Substitutions in a minibinder against a Paenibacillus KTSC domain-containing protein

Target sequence: MAFPTENELDVLFTGNKAQLNHLVEANKERLNRYGITGEELEELEDEPLKERIVQVFSFIYSVVVDWREYDDEIIRLFGKIIPEEVEVEENDEGLLVHVDHAAYPVKLSFSPKDRYITIKAFNEIIKDKYELRLFEASYYSDTHEFLLLPNETWDSLAKKYSQQVEQIFRPIDPDLDFP

Starting binder, 77 residues: MTPEEIREIQIETLREIIETSGDPELVEYAKEFLEYLLLVRNGESPEAARRKVRKNADLLPPFRIRRAILSLVLARA

A model of the two together, with the target as the first chain:
């Protein structure tokens, strides 16, 4: 899986209705897997265009996760996006994450505050080249949506669309708690 | 809002959905998610709660639940 192109990312910030319709048509199978069909797309027409674009874009390009997903599978989903080889092993204390030839232990715990501890850990592991951010609108949901981009791409977006990037995305702080 | 306050709003939202919705898939998902949230509220880790509740591991989340939860949380914010 590849990163969204710069043109695809521009749609998120400046897109029009025709570009939204193209995005939906080009990605119909993926949207259907998340239960976003013609009926749900029609219901979205009641929302402002910018909010519709954010929702469609996130389900196309982000890793979409809910409370049912296992930590090792979440890491594997992110690993499919980056060119580095990502492998995940379980051990007695949690996970062992391999990125190319380097191994990174991720200690899990039994605290209710440990939701997505592996996502936070993976974000740290890859921080030299990439960053994960949360689609802010998903924070309150049962389903969370994480966009993974190269650091230079985030920097470019911040220069072009500073306020919109801050409105749409939440950086994943190690102390960030989820509901 | 804190994560705990958000969880309480989610719980309230799910109880309303279970009580009022005529969509059986939505109601079934809402019951499972509610059970999970109650376990977490009672101090269980997300992993432990998931293992106790999860019966339909291959189901994708219904888009309708995301919209319902977001709408009610935003109305209370």
């Amino acid at each position: 899986m590849a990163f969204p192109t710069e043109n695809e990312l521009d749609v998120l910030f400046t897109g029009n209705k025709a570009q939204l319709n193209h995005l939906v048509e080009a990605n119909k199978e993926r949207l259907n897997r998340y239960g976003i069909t013609g009926e749900e797309l029609e219901e979205l027409e009641d929302e402002p265009l910018k909010e519709r674009i954010v929702q469609v874009f996130s389900f196309i390009y982000s890793v979409v996760v809910d409370w049912r997903e296992y930590d090792d599978e979440i890491i594997r989903l992110f690993g499919k996006i980056i060119p580095e080889e990502v492998e995940v092993e379980e051990n007695d204390e949690g996970l062992l994450v391999h990125v190319d030839h380097a191994a990174y232990p991720v200690k899990l715990s039994f605290s209710p505050k440990d939701r997505y501890i592996t996502i936070k850990a993976f974000n740290e592991i890859i921080k030299d080249k990439y960053e994960l951010r949360l689609f802010e609108a998903s924070y309150y949901s049962d389903t969370h949506e994480f966009l993974l981009l190269p650091n230079e791409t985030w920097d470019s977006l911040a220069k072009k669309y500073s306020q919109q990037v801050e409105q749409i995305f939440r950086p994943i702080d190690p102390d960030l708690d989820f509901p | 809002m804190t994560p705990e306050e958000i969880r309480e709003i989610q719980i309230e939202t799910l109880r309303e959905i279970i009580e009022t919705s005529g969509d059986p898939e939505l109601v079934e998902y809402a019951k499972e998610f509610l059970e999970y949230l109650l376990l977490v509220r009672n101090g269980e880790s997300p992993e432990a709660a998931r293992r106790k509740v999860r019966k339909n591991a291959d189901l994708l989340p219904p888009f309708r639940i995301r919209r319902a939860i977001l709408s009610l949380v935003l109305a209370r914010a």

All structures and effects on binding described here were computed, and none has been tested by experiment.

1. For the p.Phe33Leu + p.Val40Ile mutant, predicted binding affinity improved over the starting binder. Both sites lay in binder helix 2. Leu33 rested against target Trp67 and Asp142, as phenylalanine had, while Ile40 only grazed target Pro112, which valine had met more fully. The smaller leucine may have fitted better, but the contacts did not explain the gain. This mutant became the parent, the best design so far and the basis for further substitutions.

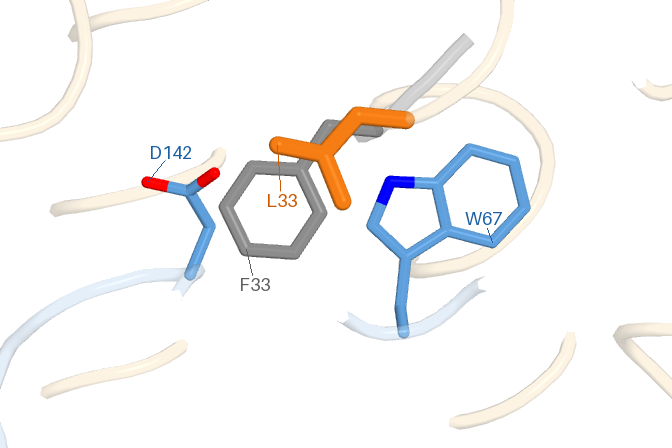
Binder p.Phe33Leu beside target Trp67 and Asp142, with the old side chain gray, the new one orange and target residues blue. Only one of the repeated predictions is pictured each time, with dashes for its possible hydrogen bonds; the text counts only contacts that most of the models share.

2. Predicted affinity for the p.Arg7His + p.Tyr29Lys + p.Glu32Arg mutant fell sharply, and no reliable pose emerged. In the parent's helix 2, Tyr29 had hydrogen-bonded to target Trp67 and Asp142 and leaned on target Arg68, while Glu32 lay against the same tryptophan. Losing the tyrosine and adding positive charges near that arginine could both have hurt. Binder Arg7 had only brushed the target's C-terminus. The parent was kept.

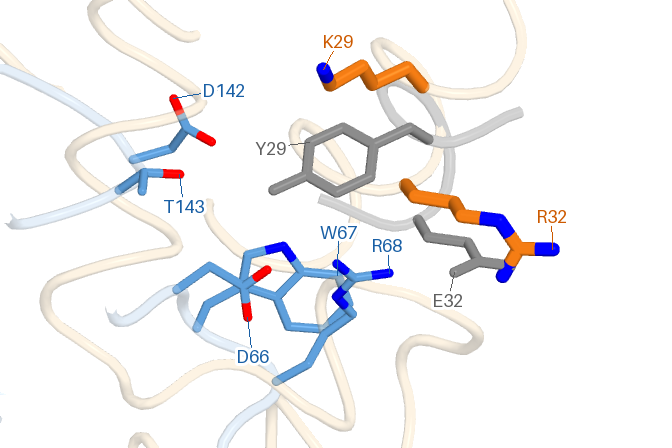
Binder p.Tyr29Lys + p.Glu32Arg, laid onto the parent's pose, near target Trp67, Arg68 and Asp142.

3. The p.Tyr36Phe + p.Glu47Asn + p.Phe63Val mutant was predicted to bind about as well as the parent, which stayed. Binder Phe36 still met target Trp67 without the hydroxyl. In helix 3, Asn47 replaced a like-charge approach to target Asp71 with a hydrogen bond. In helix 4, Val63 held on to target Ile36, Glu40 and Phe59 but lost Tyr34, Gly35 and Leu44. Gains and losses may have cancelled.

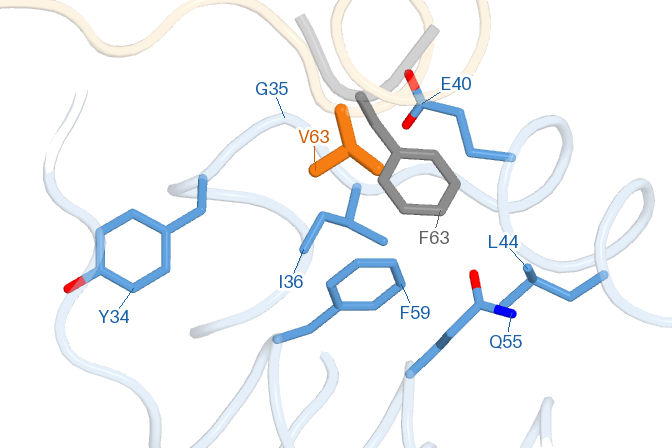
Binder p.Phe63Val among target Ile36, Glu40, Leu44 and Phe59.

4. For the p.Ile6Tyr + p.Leu59Tyr + p.Arg66Gln mutant, modelled affinity declined, and the parent stood. In binder helix 4, Arg66 had lain against target Phe59 and Ser141 and formed a salt bridge with Glu145; neutral glutamine met only Thr143, a plausible cost. In helix 1, Tyr6 gained a hydrogen bond to the target's Tyr140 backbone but lost Tyr139. Binder loop residue 59 kept its backbone hydrogen bond to target Arg68.

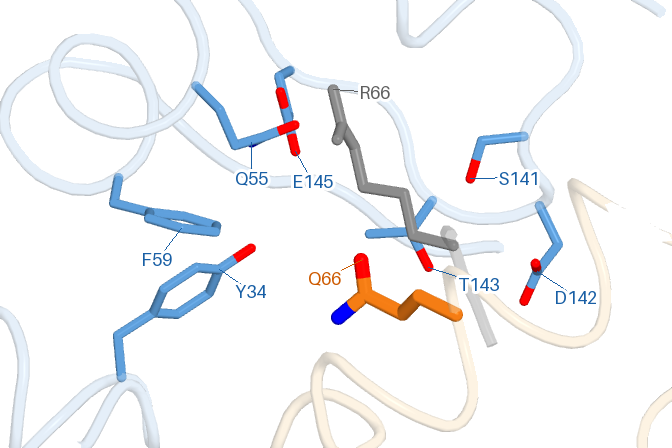
Binder p.Arg66Gln near target Phe59, Ser141, Thr143 and Glu145.

5. Predicted affinity for the p.Leu60Phe + p.Arg66Glu + p.Arg67Asp mutant dropped steeply, with no dependable pose, so it was discarded. The binder's Arg66 and Arg67 had paired with target Glu145 and Glu47, respectively. Reversing both charges probably turned attraction into repulsion. The effect of enlarging binder Leu60, a loop residue that had touched target Arg33, could not be separated out.

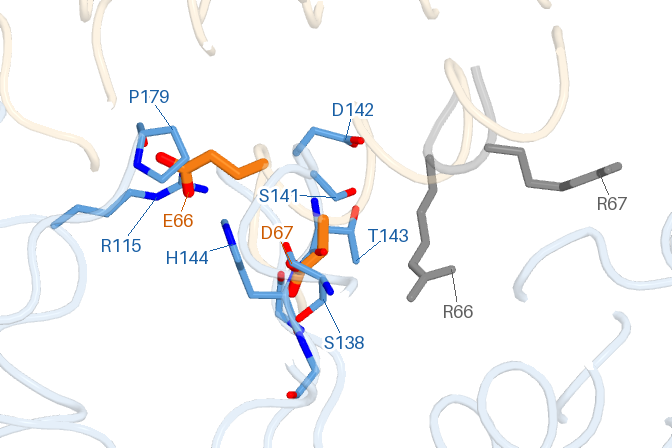
Binder p.Arg66Glu + p.Arg67Asp, laid onto the parent's pose, near target Asp142, Thr143 and Glu145.

6. The p.Pro3Leu + p.Ile6Glu + p.Ile40Glu mutant was expected to bind less well than the parent and was set aside. In binder helix 1, Leu3 exchanged target Phe178 for Pro179, and Glu6 lost target Tyr139 while bringing a charge to a largely nonpolar patch. These changes may have outweighed the new salt bridge between binder Glu40 and target Arg115.

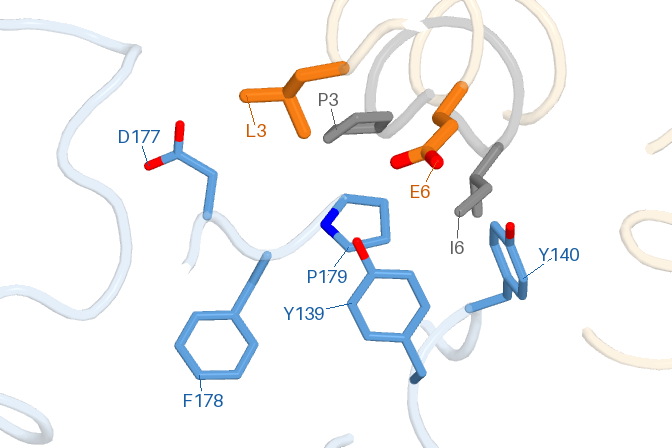
Binder p.Pro3Leu + p.Ile6Glu beside target Tyr139, Tyr140, Asp177, Phe178 and Pro179.

7. For the p.Glu32Lys + p.Gly43Ser + p.Pro46Lys mutant, computed affinity declined greatly and the pose shifted. Binder Pro46, at the start of helix 3, had nestled against target Ser109 and Arg115; lysine made no lasting contact, nor did Ser43 in the preceding loop. Binder Lys32 still touched target Trp67. Both lysines introduced positive charge near target arginines, which may have been unfavorable. The parent was retained.

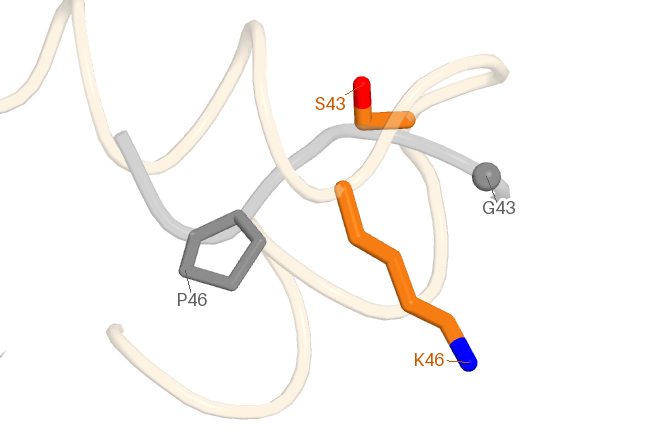
Binder p.Pro46Lys + p.Gly43Ser, with the old binder laid onto the new pose and no target residue near enough to draw.

8. Predicted affinity for the p.Gln10His + p.Leu60Asn + p.Ala77Val mutant went up. At the binder's C-terminus, Val77 reached target Tyr140, where alanine had made no steady contact. In helix 1, His10 kept the hydrogen bond to that tyrosine's backbone but lost the one to target Ser141. Binder Asn60 left target Arg33 and just brushed Arg68, while binder Glu32 gained a salt bridge to Arg68. Added nonpolar contact and charge pairing may have helped, though no substitution was tested alone. This mutant became the parent.

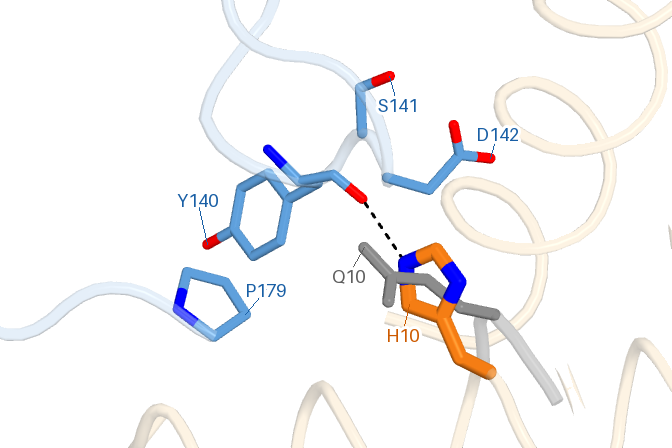
Binder p.Gln10His beside target Tyr140, Ser141, Asp142 and Pro179.

9. The p.Ile6Val + p.Leu33Phe + p.Pro62Arg mutant was predicted to bind far less well than the new parent and was dropped. The shorter binder Val6 no longer reached target Tyr139, and Phe33 met the same partners as leucine. In the loop before helix 4, Arg62 formed salt bridges with target Asp66 and Glu69 but also approached the like-charged Arg68, which lost its pairing with binder Glu32. Removing proline may also have loosened that loop.

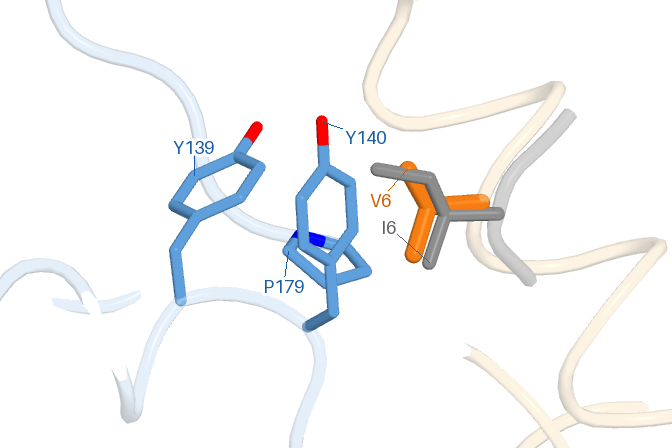
Binder p.Ile6Val beside target Tyr139, Tyr140 and Pro179.

10. For the p.Glu44Met + p.Asn60Leu mutant, predicted affinity decreased, leaving the parent in place. Binder loop residue 44 hardly touched the target in either form. The restored Leu60 settled against target Val64 and Asp66, yet the salt bridge from binder Glu32 to target Arg68 disappeared. This suggested that a small polar residue suited position 60, although the methionine could have shared the cost.

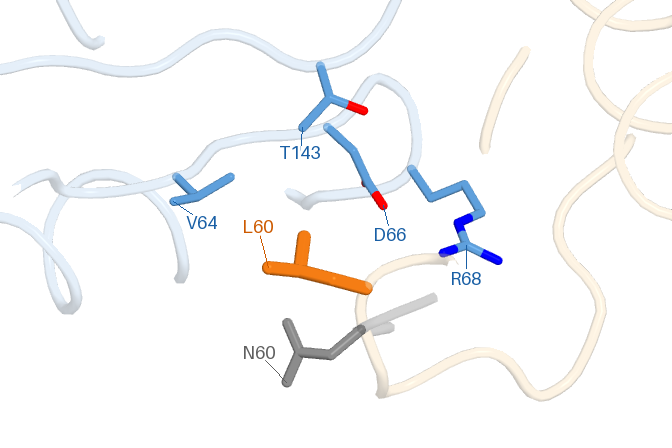
Binder p.Asn60Leu near target Val64, Asp66 and Arg68.

11. Modelled affinity for the p.Leu33Trp + p.Glu47Pro mutant went down, and it was not kept. Binder Trp33 retained target Trp67 and Asp142. Despite its like charge, binder Glu47 had rested against target Tyr70 and Asp71, hydrogen-bonded to the Asp71 backbone, and bonded through its own backbone to target Ser109. Proline, which has neither a polar side chain nor an amide hydrogen, only skimmed this site, a likely contributor to the decline.

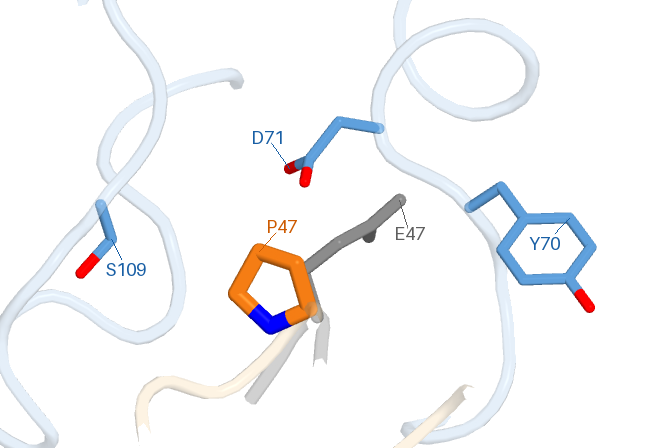
Binder p.Glu47Pro near target Tyr70, Asp71 and Ser109.

12. The p.Leu33Tyr + p.Arg54Glu mutant was predicted to bind more weakly, so the parent remained. Binder Tyr33 kept leucine's partners. Just after helix 3, binder Arg54 had lain along target Arg68 and Tyr70, hydrogen-bonded to the Arg68 backbone and formed a salt bridge with Glu73. Glutamate held no stable contact, presumably being too short and of unsuitable charge for this acidic stretch.

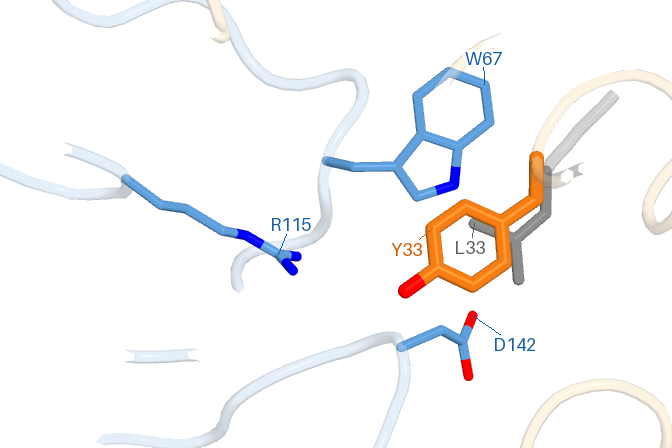
Binder p.Leu33Tyr beside target Trp67, Arg115 and Asp142.

13. For the p.Ile6Ala + p.Pro62Val + p.Arg67Val mutant, expected affinity fell a long way and the pose moved. Binder Ala6 lost target Tyr139, as every replacement for Ile6 had, and binder Val67 gave up the salt bridge to target Glu47. Binder Val62 gained contact with target Ile36 and sat closer against Glu40, apparently too little to compensate. The mutant was discarded.

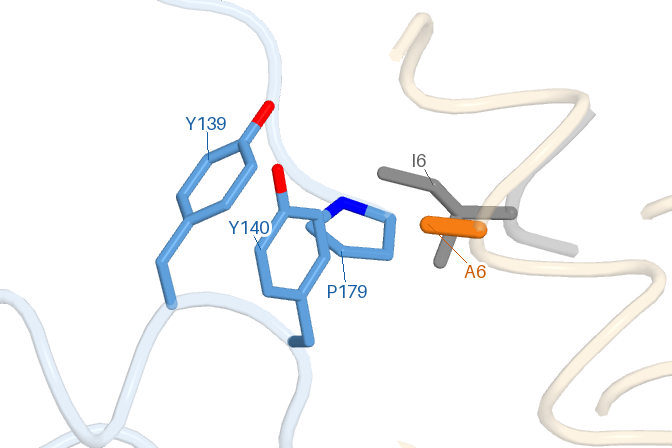
Binder p.Ile6Ala beside target Tyr139, Tyr140 and Pro179.

14. Predicted affinity for the p.Glu4Gln + p.Glu47Pro mutant went down, and the parent was kept. In binder helix 1, Gln4 gave up only a faint contact with target Lys113. Binder Pro47 again lost the hydrogen bonds to target Asp71 and Ser109 and the contact with Tyr70. A second decline alongside a different, peripheral substitution pointed to the proline as the likely cause.

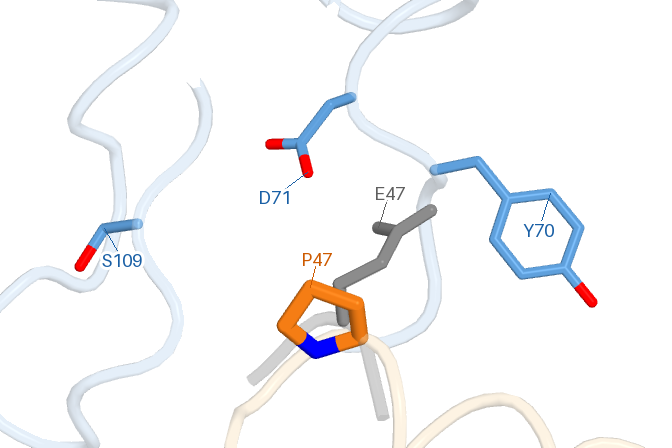
Binder p.Glu47Pro with target Tyr70, Asp71 and Ser109.

15. The p.Pro3Lys + p.Leu33Phe + p.Pro46Ile mutant was predicted to bind much more weakly and was set aside. Binder Lys3 gained a salt bridge with target Asp177 and a hydrogen bond to the Lys113 backbone, but lost Phe178. Binder Ile46 exchanged target Ser109 for Pro112, and neighboring Glu47 lost its hydrogen bonds; Phe33 kept leucine's partners. Both prolines sat where helices began, so their rigidity may have mattered more than the new contacts.

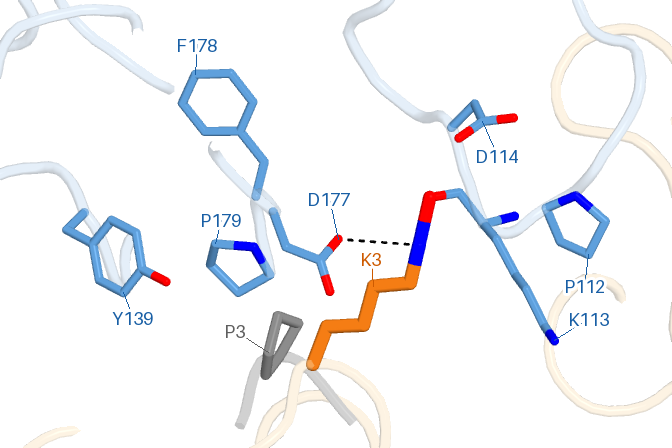
Binder p.Pro3Lys near target Lys113, Asp177, Phe178 and Pro179.

16. For the p.Tyr36Phe + p.Leu59Lys mutant, computed affinity declined, and the parent stood. Binder Phe36 stayed against target Trp67. Binder Lys59 kept the backbone hydrogen bond to target Arg68 and added a salt bridge with Glu69, but lost leucine's close fit against Asp66 and Arg68. Since p.Tyr36Phe had appeared in a neutral mutant earlier, the lysine was the likelier cause.

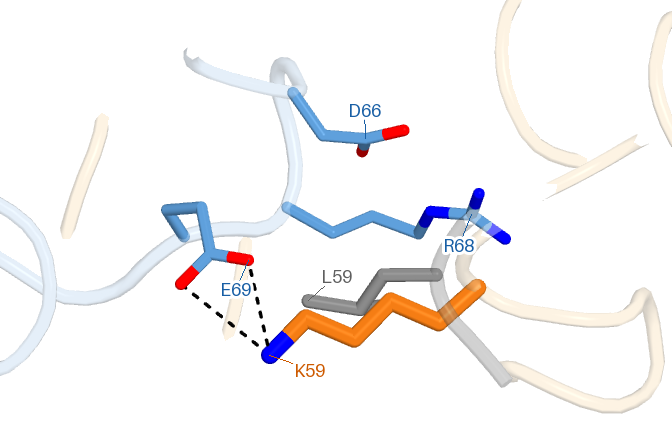
Binder p.Leu59Lys beside target Asp66, Arg68 and Glu69.

17. Predicted affinity for the p.Glu44Asp + p.Glu47Gly mutant decreased, so it was not carried forward. Binder Asp44 remained marginal, grazing target Pro112. Binder Gly47 had no steady contact, and nearby Arg51 came away from target Tyr70. Glycine lacks a side chain to bond with target Asp71 and tends to destabilize helices, either of which could explain the result.

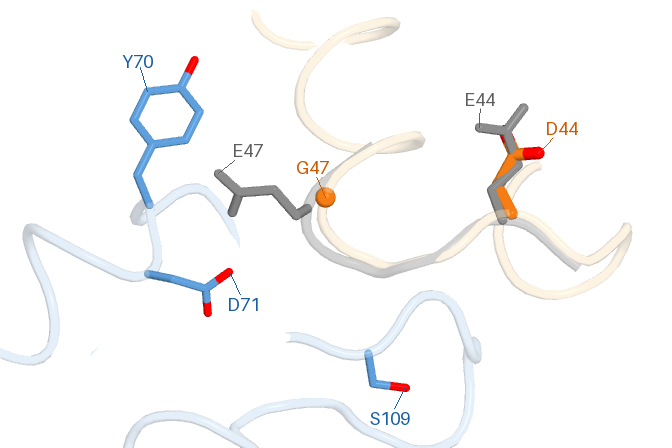
Binder p.Glu47Gly + p.Glu44Asp, with target Tyr70, Asp71 and Ser109.

18. The p.Pro3Ser + p.Phe63Leu mutant was predicted to bind far more weakly than the parent and was dropped. Binder Ser3 kept target Asp177 but lost Phe178. Binder Phe63 had spanned target Ile36, Glu40, Leu44, Gln55 and Phe59, whereas leucine touched only Phe59. Lost nonpolar contact probably contributed, but the still smaller valine had been tolerated here in mutant 3, so side-chain size alone was no explanation.

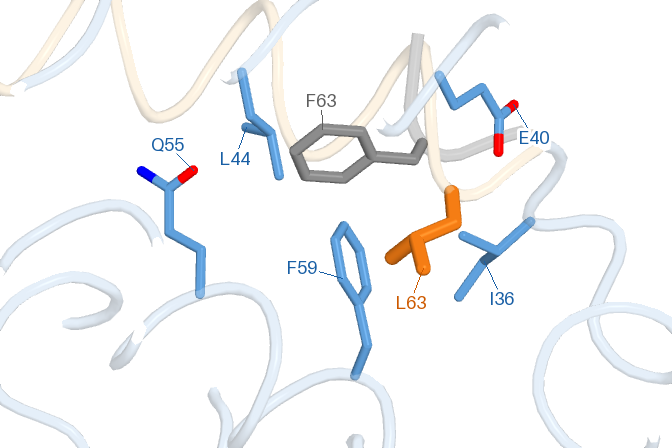
Binder p.Phe63Leu among target Ile36, Glu40, Leu44, Gln55 and Phe59.

The best design overall was mutant 8, carrying p.Gln10His + p.Phe33Leu + p.Val40Ile + p.Leu60Asn + p.Ala77Val. Its interface was modelled with confidence, and it was predicted to bind far better than the starting binder.

Final binder: MTPEEIREIHIETLREIIETSGDPELVEYAKELLEYLLLIRNGESPEAARRKVRKNADLNPPFRIRRAILSLVLARV

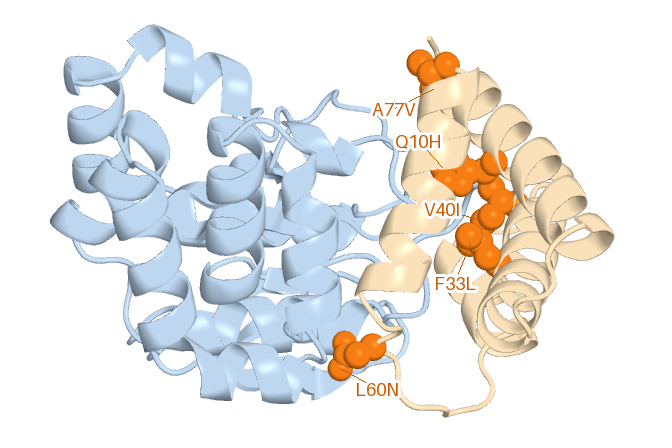
The final complex, with the target pale blue, the binder pale orange and side chains that differ from the start as orange spheres.

Because substitutions were always combined, preferences at single positions remained inferences. The predictions favored covering target Trp67 with binder Tyr29, Glu32, Leu33, Tyr36 and Val53, with leucine preferred to aromatic rings at position 33. Around target Tyr139, Tyr140 and the C-terminus, they favored nonpolar binder residues: Pro3, Ile6, Leu70, Leu74 and Val77, with His10 bonding to the backbone. Binder Phe63 covered the patch around target Ile36 and Phe59, and binder Leu59 fitted against target Asp66 to Glu69, with a small polar residue apparently preferred at position 60.

The models also favored arginine at binder positions 50, 54, 66 and 67, facing target Asp71, Glu73, Glu145 and Glu47, respectively, and a hydrogen-bonding side chain such as glutamate or asparagine at binder position 47. They argued against removing or reversing the charges at 54, 66 and 67, putting positive charge at 32, using proline or glycine at 47, and replacing Ile6 or the prolines at 3, 46 and 62, even for a new salt bridge.